# Designing an antibody against arsenate reductase

The target is arsenate reductase from Flavobacteriaceae: MISKDSKQINLYYHPNYQLSKKCLAIAKANKAVILPIDISKTGISQTDWSEMANMLNLSVVDLIDLNHDIIISKFGKSPDIDEFDALKIIENHPEVVDKPIAIRGNQIVRASHANDILKLQSSDTGEIRIP

The starting antibody Fv, numbered sequentially along each chain: VH: EVQLVQSGAEVKKPGASVKVSCKASGYTFTNHKMYWVRQAPGQGLEWIGEIRTANGNTNFNEKFKSRATLTVDTSTSTAYLELSSLRSEDTAVYYCARGPFMAYWGQGTLVTVSS VL: DIQMTQSPSSLSASVGDRVTITCKASQNVESALAWFQQKPGKAPKGLIRSADDLQSGVPSRFSGSGSGTDFTLTISSLQPEDFATYYCQQSAYIPWTFGQGTKVEIK

Predicted complex (target, then binder):
Amino acid sequence: MISKDSKQINLYYHPNYQLSKKCLAIAKANKAVILPIDISKTGISQTDWSEMANMLNLSVVDLIDLNHDIIISKFGKSPDIDEFDALKIIENHPEVVDKPIAIRGNQIVRASHANDILKLQSSDTGEIRIP
Amino acid sequence: EVQLVQSGAEVKKPGASVKVSCKASGYTFTNHKMYWVRQAPGQGLEWIGEIRTANGNTNFNEKFKSRATLTVDTSTSTAYLELSSLRSEDTAVYYCARGPFMAYWGQGTLVTVSS
Amino acid sequence: DIQMTQSPSSLSASVGDRVTITCKASQNVESALAWFQQKPGKAPKGLIRSADDLQSGVPSRFSGSGSGTDFTLTISSLQPEDFATYYCQQSAYIPWTFGQGTKVEIK
């Protein structure tokens, strides 16, 4: 169940990625109200993954690093997987989700840069000042 | 209910070109690659190439790269193979197949090349 | 190009028999291998993907095994509708390549 809390940032991340660690550090440095959700330890439902993809205007496949060794080993170097495959792969191998996803209320960002999570705070008036 | 419906049989002379169509239904066309494979009479299967339907990016078997063109029309959910400079050795049934792993196949299009 | 070699090229079997077909790749393809069934005059049909993953709607008497260079398709109890030609295909390296096929006939 994805939280719609308008003040809290839910950060879905895998600890293997440096970008994820950077996002956490930036949130802490800005004293954001953040709930870090380690997807390697927390079972995120297939429904919740689908909802996050829909909120991003992406497919579930788009959330996967298609160059990950697990993907290449089973599907080859130019993989073509469907949504059901993507959901099963994430369930069994959450490490294929390489970019963190931050949600605040109805706002969502898939971070390509660590500072991207601050866009959620920037769109809400008054809680945290962004330089 | 995935369906791939291909255009009809063609008879061509050496040196001509052929364009085979593959109309897809029952799924979101841009979510899957389209593959093209051929089978000469009494022989095995030969991979021609693939196209990523969302953006038109292609990969080819080097054997066909200079003569084959793969295109898509997303507004009609249709993929096309065009093969130029035809030879008698190009006589085959040409198939489109949808990923992943070529799970769904068109009915095939016989292309006969004879003088 | 990766050469895919199937054995045997043909076999005769009776309904109820256990049938084993092998496929060898000339290079390591890890688990990126599929099996197809083709009946005369028909398009191929996908059976197995990723070496051992049964496609939806395929009877459980079909199974696949192997990794690297050596792969096996097994039909545990042959049925009348299983008389066909079977192909393996690797998807690890472009171009995707197929084995030469194994024809399974009624004894």

All structures and binding effects here are computed predictions, not measurements.

## Light CDR1 and the heavy-chain loops

Problem: In step 1, is the variant with light Glu30→Ile, Ser31→Ala and Ser91→Asn predicted to lose affinity?

Solution: Yes, against the starting design, our initial reference. Light Glu30 rests against target Ser73, light Ser31 hydrogen-bonds to it backbone to backbone, and light Ser91 grazes target Phe75 to Lys77. Nonpolar side chains may suit the Ser73 edge poorly, but the variant has no reliable pose to check.

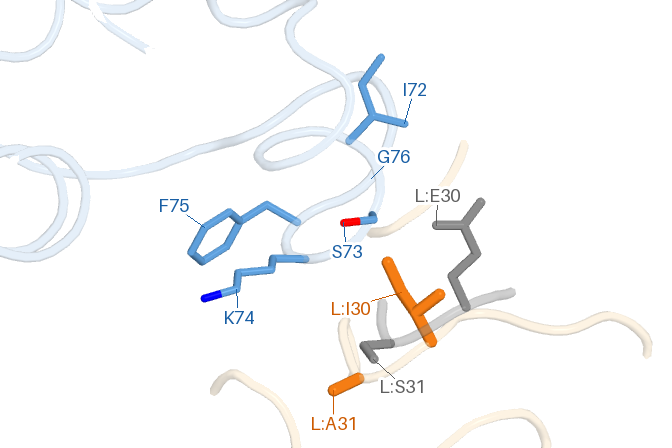
Light Glu30→Ile and Ser31→Ala near target Ser73, with old side chains gray, new ones orange and target residues blue. Only one of the repeated predictions is pictured each time, with dashes for its possible hydrogen bonds; only those that persist from model to model count as bonds in the text.

Problem: What affinity change is expected from step 2's heavy Glu50→Tyr and Phe101→Tyr with light Glu30→Asn?

Solution: A decrease. Heavy Glu50 hydrogen-bonds to target Ser78, and heavy Phe101 lies against target Phe75. Tyrosines could crowd the first contact and bury a hydroxyl in the second, though the variant's placement is uncertain.

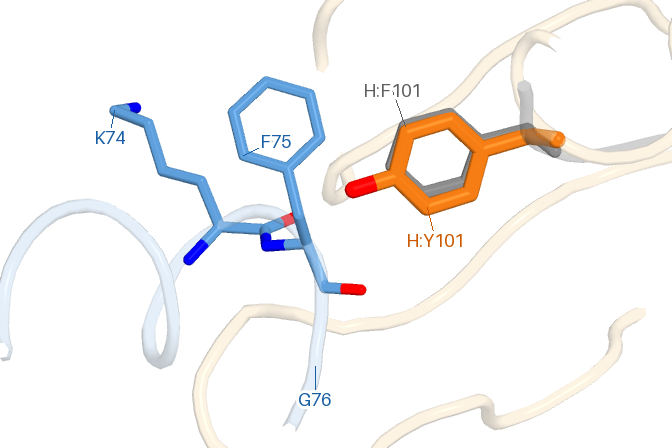
Heavy Phe101→Tyr near target Phe75, overlaid on the reference pose.

Problem: Would step 3's heavy Asn31→Ser and Pro100→Glu with light Trp96→Phe make predicted binding worse or better?

Solution: Much worse. Heavy Asn31 has no lasting contact and light Trp96 only brushes target Ser78, but heavy Pro100 sits against target Asp80. Glutamate there might repel that acid and loosen the loop; no dependable pose emerges to confirm it.

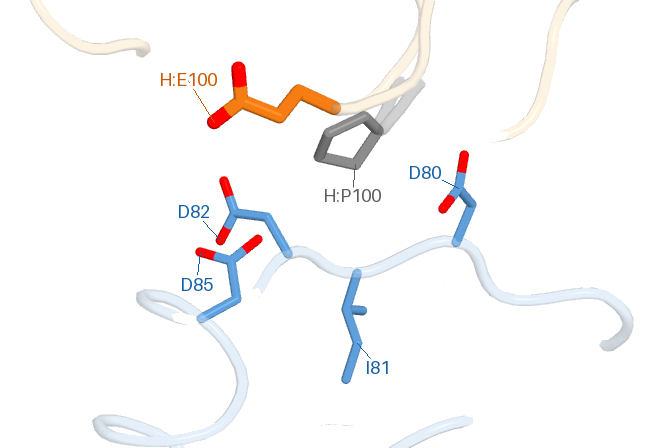
Heavy Pro100→Glu near target Asp80 and Asp82, overlaid on the reference pose.

Problem: In step 4, would light Ser31→Ile and Arg49→Lys be a predicted gain or loss?

Solution: A loss. Light Arg49, a framework residue, forms a salt bridge with target Asp85. Shorter lysine may reach it less well, or branched isoleucine may disturb the backbone bond to target Ser73. The model cannot place this variant firmly.

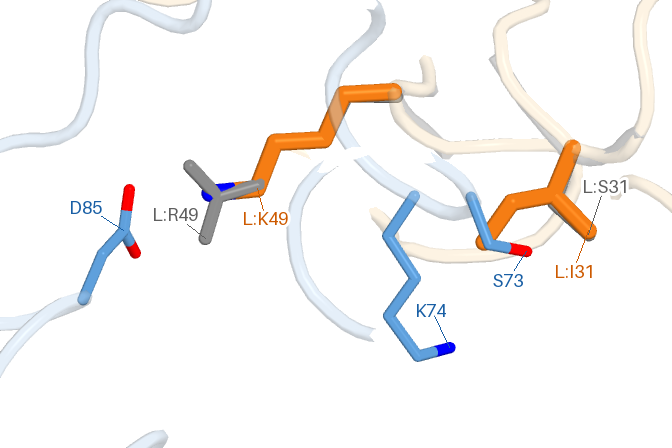
Light Ser31→Ile and Arg49→Lys with target Ser73 and Asp85, overlaid on the reference pose.

Problem: Does step 5, heavy Lys33→His with light Ala32→Glu, lower the modelled affinity?

Solution: Yes, sharply, and the pose is unresolved. Heavy Lys33 hydrogen-bonds to target Ser78 and leans on Asp80; histidine is shorter and mostly uncharged. Light Ala32 skims target Ser73 to Gly76, where glutamate may not fit.

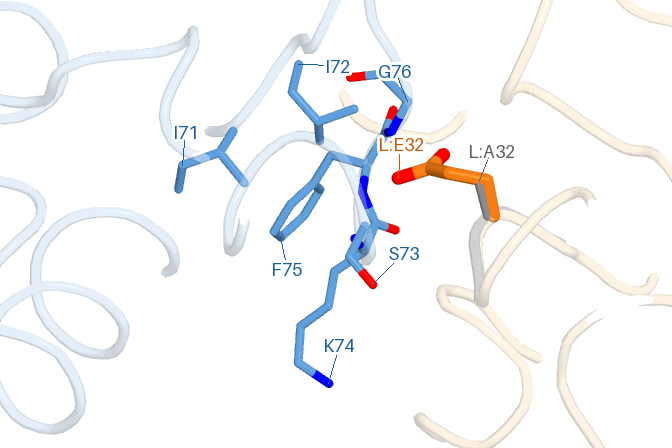
Light Ala32→Glu near target Ser73 to Gly76, overlaid on the reference pose.

Problem: How is affinity expected to change with step 6's heavy Lys33→Arg and light Ser31→Glu?

Solution: It rises greatly, making this the new reference. Heavy Arg33 keeps lysine's contacts, and its broader charged tip adds a hydrogen bond to the backbone of target Pro79. Light Glu31 retains the backbone bond to target Ser73 and adds packing and a salt bridge with Lys74. Elsewhere, heavy Arg52 replaces Glu50 in bonding to target Ser78, and light Asp53 pairs with target Lys88. Either swap could drive the gain.

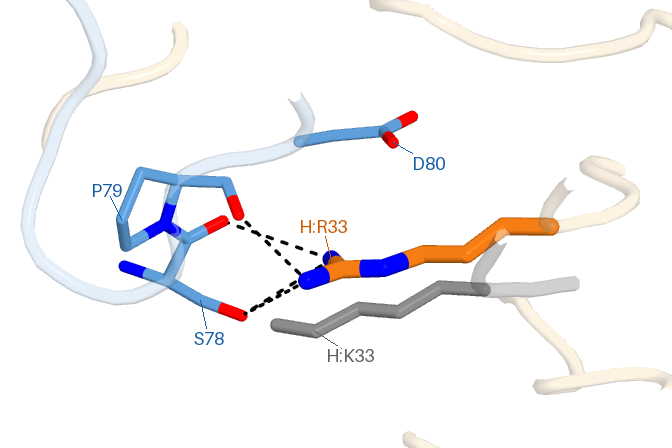
Heavy Lys33→Arg with target Ser78, Pro79 and Asp80.

## Light CDR3 and the surroundings of target Asp80

Problem: Would step 7's heavy Tyr35→Trp with light Asp53→Glu and Ala92→Asn worsen or improve modelled binding?

Solution: Worsen it considerably. Heavy Tyr35 hydrogen-bonds to target Asp80, whereas tryptophan, lacking the hydroxyl, merely presses against it. Light Glu53 loses the bridge to target Lys88, and light Asn92, like alanine, only grazes the target. The lost polar bonds probably explain the drop.

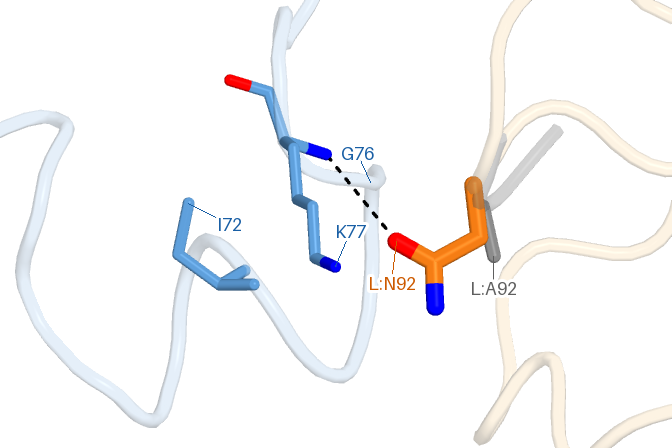
Light Ala92→Asn near target Ile72, Gly76 and Lys77.

Problem: Are step 8's heavy Pro100→Lys and Phe101→Val with light Ser91→Ile a computed gain or loss?

Solution: A large loss, with no trustworthy pose. The swaps remove the rings lying against target Asp80, Asp82 and Phe75, and add bulk near Gly76. Both charges have now fared badly at heavy 100, so proline's shape may matter more, though neither was tried alone.

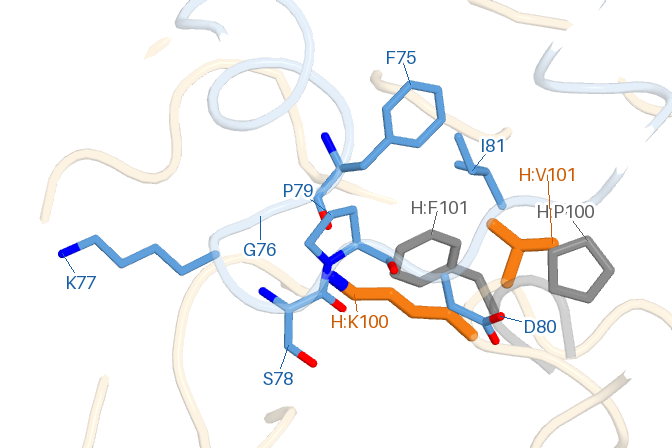
Heavy Pro100→Lys and Phe101→Val near target Phe75 and Asp80, overlaid on the reference pose.

Problem: Is step 9's variant, heavy Thr53→Pro with light Ser91→Arg and Ala92→Tyr, predicted to lose affinity?

Solution: No, it gains affinity and becomes the reference. Two small, loosely engaged residues give way to longer ones: light Arg91 forms a salt bridge with target Asp80, while light Tyr92 packs against target Ile72 and Lys77 and bonds to the latter backbone to backbone. Heavy Tyr35 and light Trp96 also settle against target Asp80 and Ser78, respectively. Heavy 53 has no steady contact before or after.

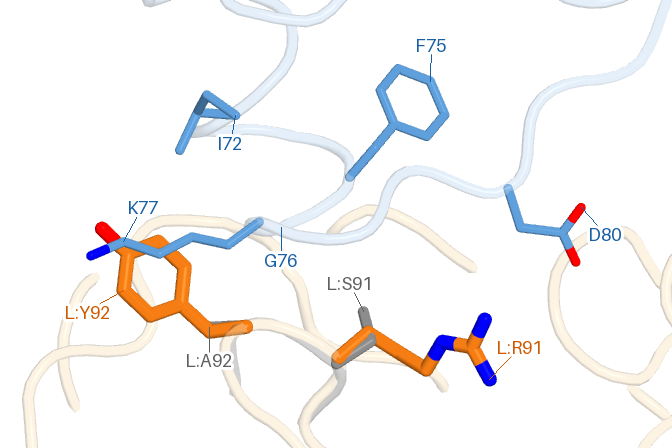
Light Ala92→Tyr and Ser91→Arg with target Ile72, Lys77 and Asp80.

Problem: What is the expected affinity change for step 10's light Glu31→Lys and Tyr92→Ile?

Solution: None to speak of, so the reference stays. Light Lys31 gives up the packing and bridge with target Lys74, and light Arg91 loses its bridge too. Light Ile92 still covers target Ile72, though no longer Lys77. Both backbone bonds survive, suggesting those bridges are dispensable here.

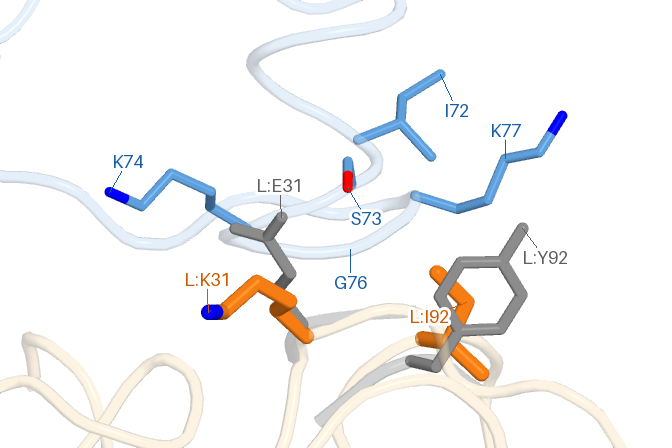
Light Tyr92→Ile and Glu31→Lys with target Ile72, Lys74 and Lys77.

Problem: Would step 11's heavy Arg33→Tyr and Tyr35→Lys make predicted binding worse or better?

Solution: Far worse. Heavy Tyr33 touches target Asp80 but loses the hydrogen bonds to Ser78 and Pro79. Heavy Lys35 trades a hydrogen bond for a salt bridge with target Asp80, while heavy Phe101's backbone and light Arg91 lose their bonds to that acid. A new charge pair apparently cannot replace this network.

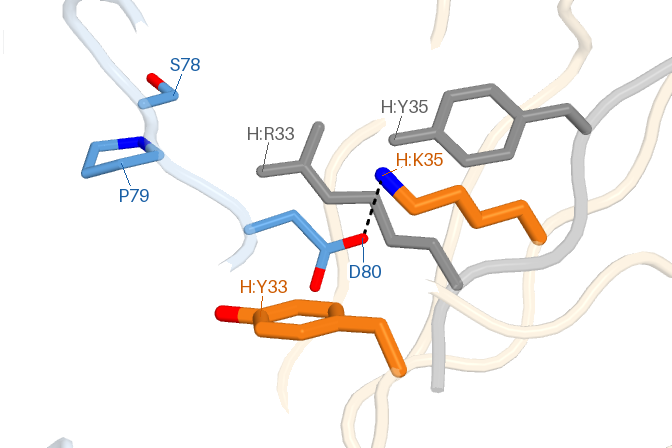
Heavy Arg33→Tyr and Tyr35→Lys with target Ser78, Pro79 and Asp80.

Problem: In step 12, would light Glu31→Ser, Arg91→Gly and Tyr92→Leu be a modelled gain or loss?

Solution: A steep loss. The bridges to target Lys74 and Asp80 disappear, and light Leu92 packs against target Ile72 and Gly76 instead of Ile72 and Lys77, with both backbone bonds intact. Step 10 tolerated similar losses, so contacts don't explain this result. Glycine may leave a gap or make the loop too flexible.

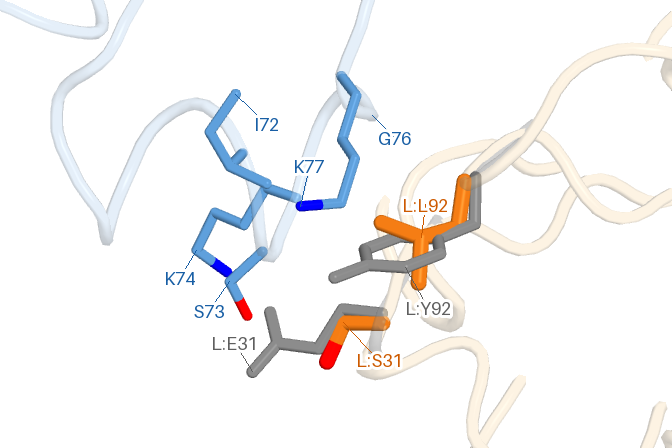
Light Tyr92→Leu and Glu31→Ser with target Ile72, Lys74 and Gly76.

Problem: Does step 13, heavy Tyr35→Ser with light Asp53→Glu and Tyr92→Ala, reduce predicted affinity?

Solution: Yes, greatly. Heavy Ser35 no longer reaches target Asp80, and light Glu53 again misses target Lys88. Light Ala92 loses tyrosine's packing and its backbone bond to target Lys77. Any of the three could be responsible.

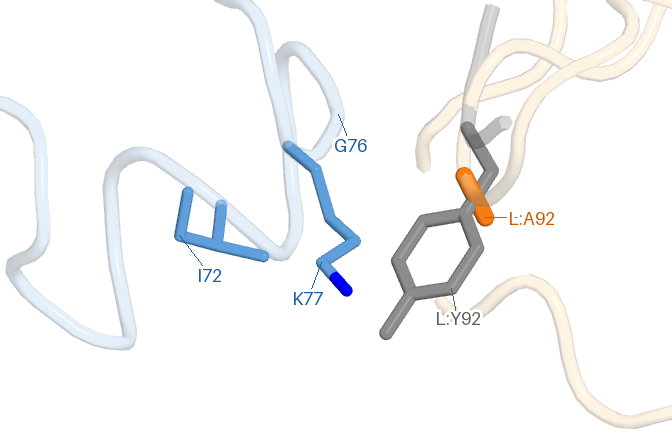
Light Tyr92→Ala near target Ile72, Gly76 and Lys77.

## Along the target's lysine-bearing stretch

Problem: What should happen to computed affinity with step 14's heavy Gly99→Asn and light Glu30→Arg and Glu31→Asp?

Solution: It decreases, despite new contacts. Heavy Asn99 hydrogen-bonds to target Asp80, which glycine only brushed. Light Arg30 trades a hydrogen bond with target Ser73 for a bridge to Asp69, and the shorter light Asp31 misses target Lys74. Light Ala32 and Tyr92 gain packing, but heavy Phe101 leaves target Phe75 and light Trp96 leaves target Ser78, perhaps the costlier changes.

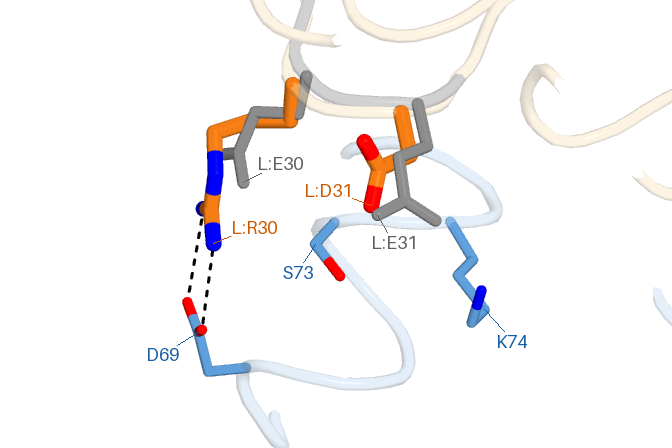
Light Glu31→Asp and Glu30→Arg with target Asp69, Ser73 and Lys74.

Problem: Would step 15's light Tyr93→Asp and Ile94→Thr leave modelled binding worse or better?

Solution: Better, and both swaps enter the reference. Light Tyr93 only lay against target Lys77; aspartate keeps that contact and adds a salt bridge, the likeliest source of the gain. Light 94 has no lasting contact either way, and light Arg91's bridge to target Asp80 drops out.

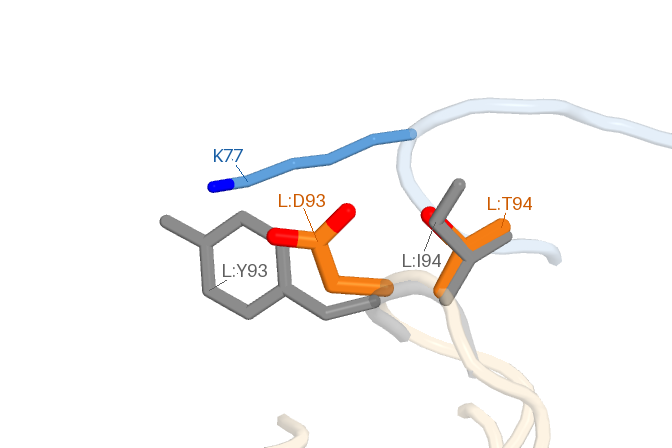
Light Tyr93→Asp and Ile94→Thr with target Lys77.

Problem: Are step 16's heavy Arg33→Ala with light Ala32→Glu and Asp93→Leu a predicted gain or loss?

Solution: A large loss, leaving the pose in doubt. Alanine cannot supply heavy Arg33's bonds to target Ser78, Pro79 and now Asp80, and leucine cannot pair with target Lys77. Glutamate may also crowd light 32, whose backbone bonds to target Ser73 in the reference.

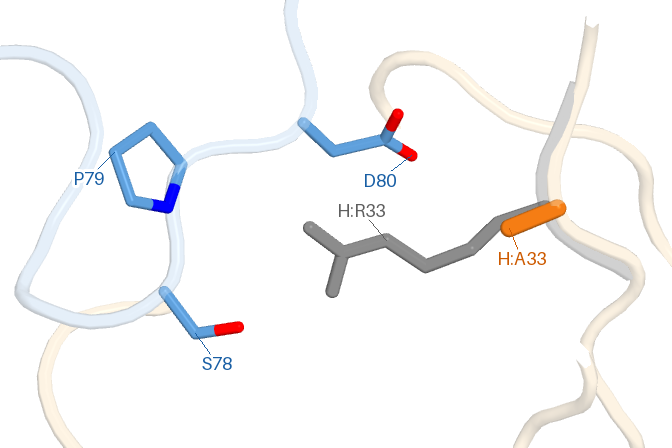
Heavy Arg33→Ala near target Ser78 to Asp80, overlaid on the reference pose.

## What this target wants

The best design comes from step 15 and is predicted to bind far better than the start, with a confidently modelled interface. It carries heavy Arg33 and Pro53 and light Glu31, Arg91, Tyr92, Asp93 and Thr94.

Its sequence: VH: EVQLVQSGAEVKKPGASVKVSCKASGYTFTNHRMYWVRQAPGQGLEWIGEIRPANGNTNFNEKFKSRATLTVDTSTSTAYLELSSLRSEDTAVYYCARGPFMAYWGQGTLVTVSS VL: DIQMTQSPSSLSASVGDRVTITCKASQNVEEALAWFQQKPGKAPKGLIRSADDLQSGVPSRFSGSGSGTDFTLTISSLQPEDFATYYCQQRYDTPWTFGQGTKVEIK

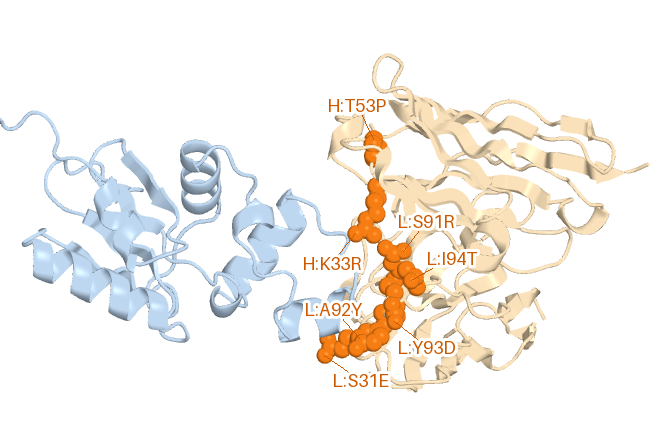
The final complex, target pale blue and antibody pale orange, with changed side chains as orange spheres.

Swaps came in groups, so individual preferences are inferences. At target Ser78 to Asp80, the predictions favor long hydrogen-bond donors: heavy Arg33 and Tyr35. They favor keeping the rings of heavy Pro100, Phe101 and light Trp96 against target Asp80 and Asp82, Phe75 and Ser78, respectively.

On the light chain, they favor an acid at 93 for target Lys77, tyrosine or isoleucine at 92 for target Ile72, and Arg49 for target Asp85. Glu30, Glu31 and a small Ala32 suit the target's Ser73 edge, although 31 can tolerate lysine.

The predictions argue against shortening heavy 33, replacing heavy Tyr35, putting a charge at heavy 100, and using glutamate at light 32 or 53 or glycine at light 91. They also disfavor salt bridges gained at the expense of existing hydrogen bonds and aromatic packing.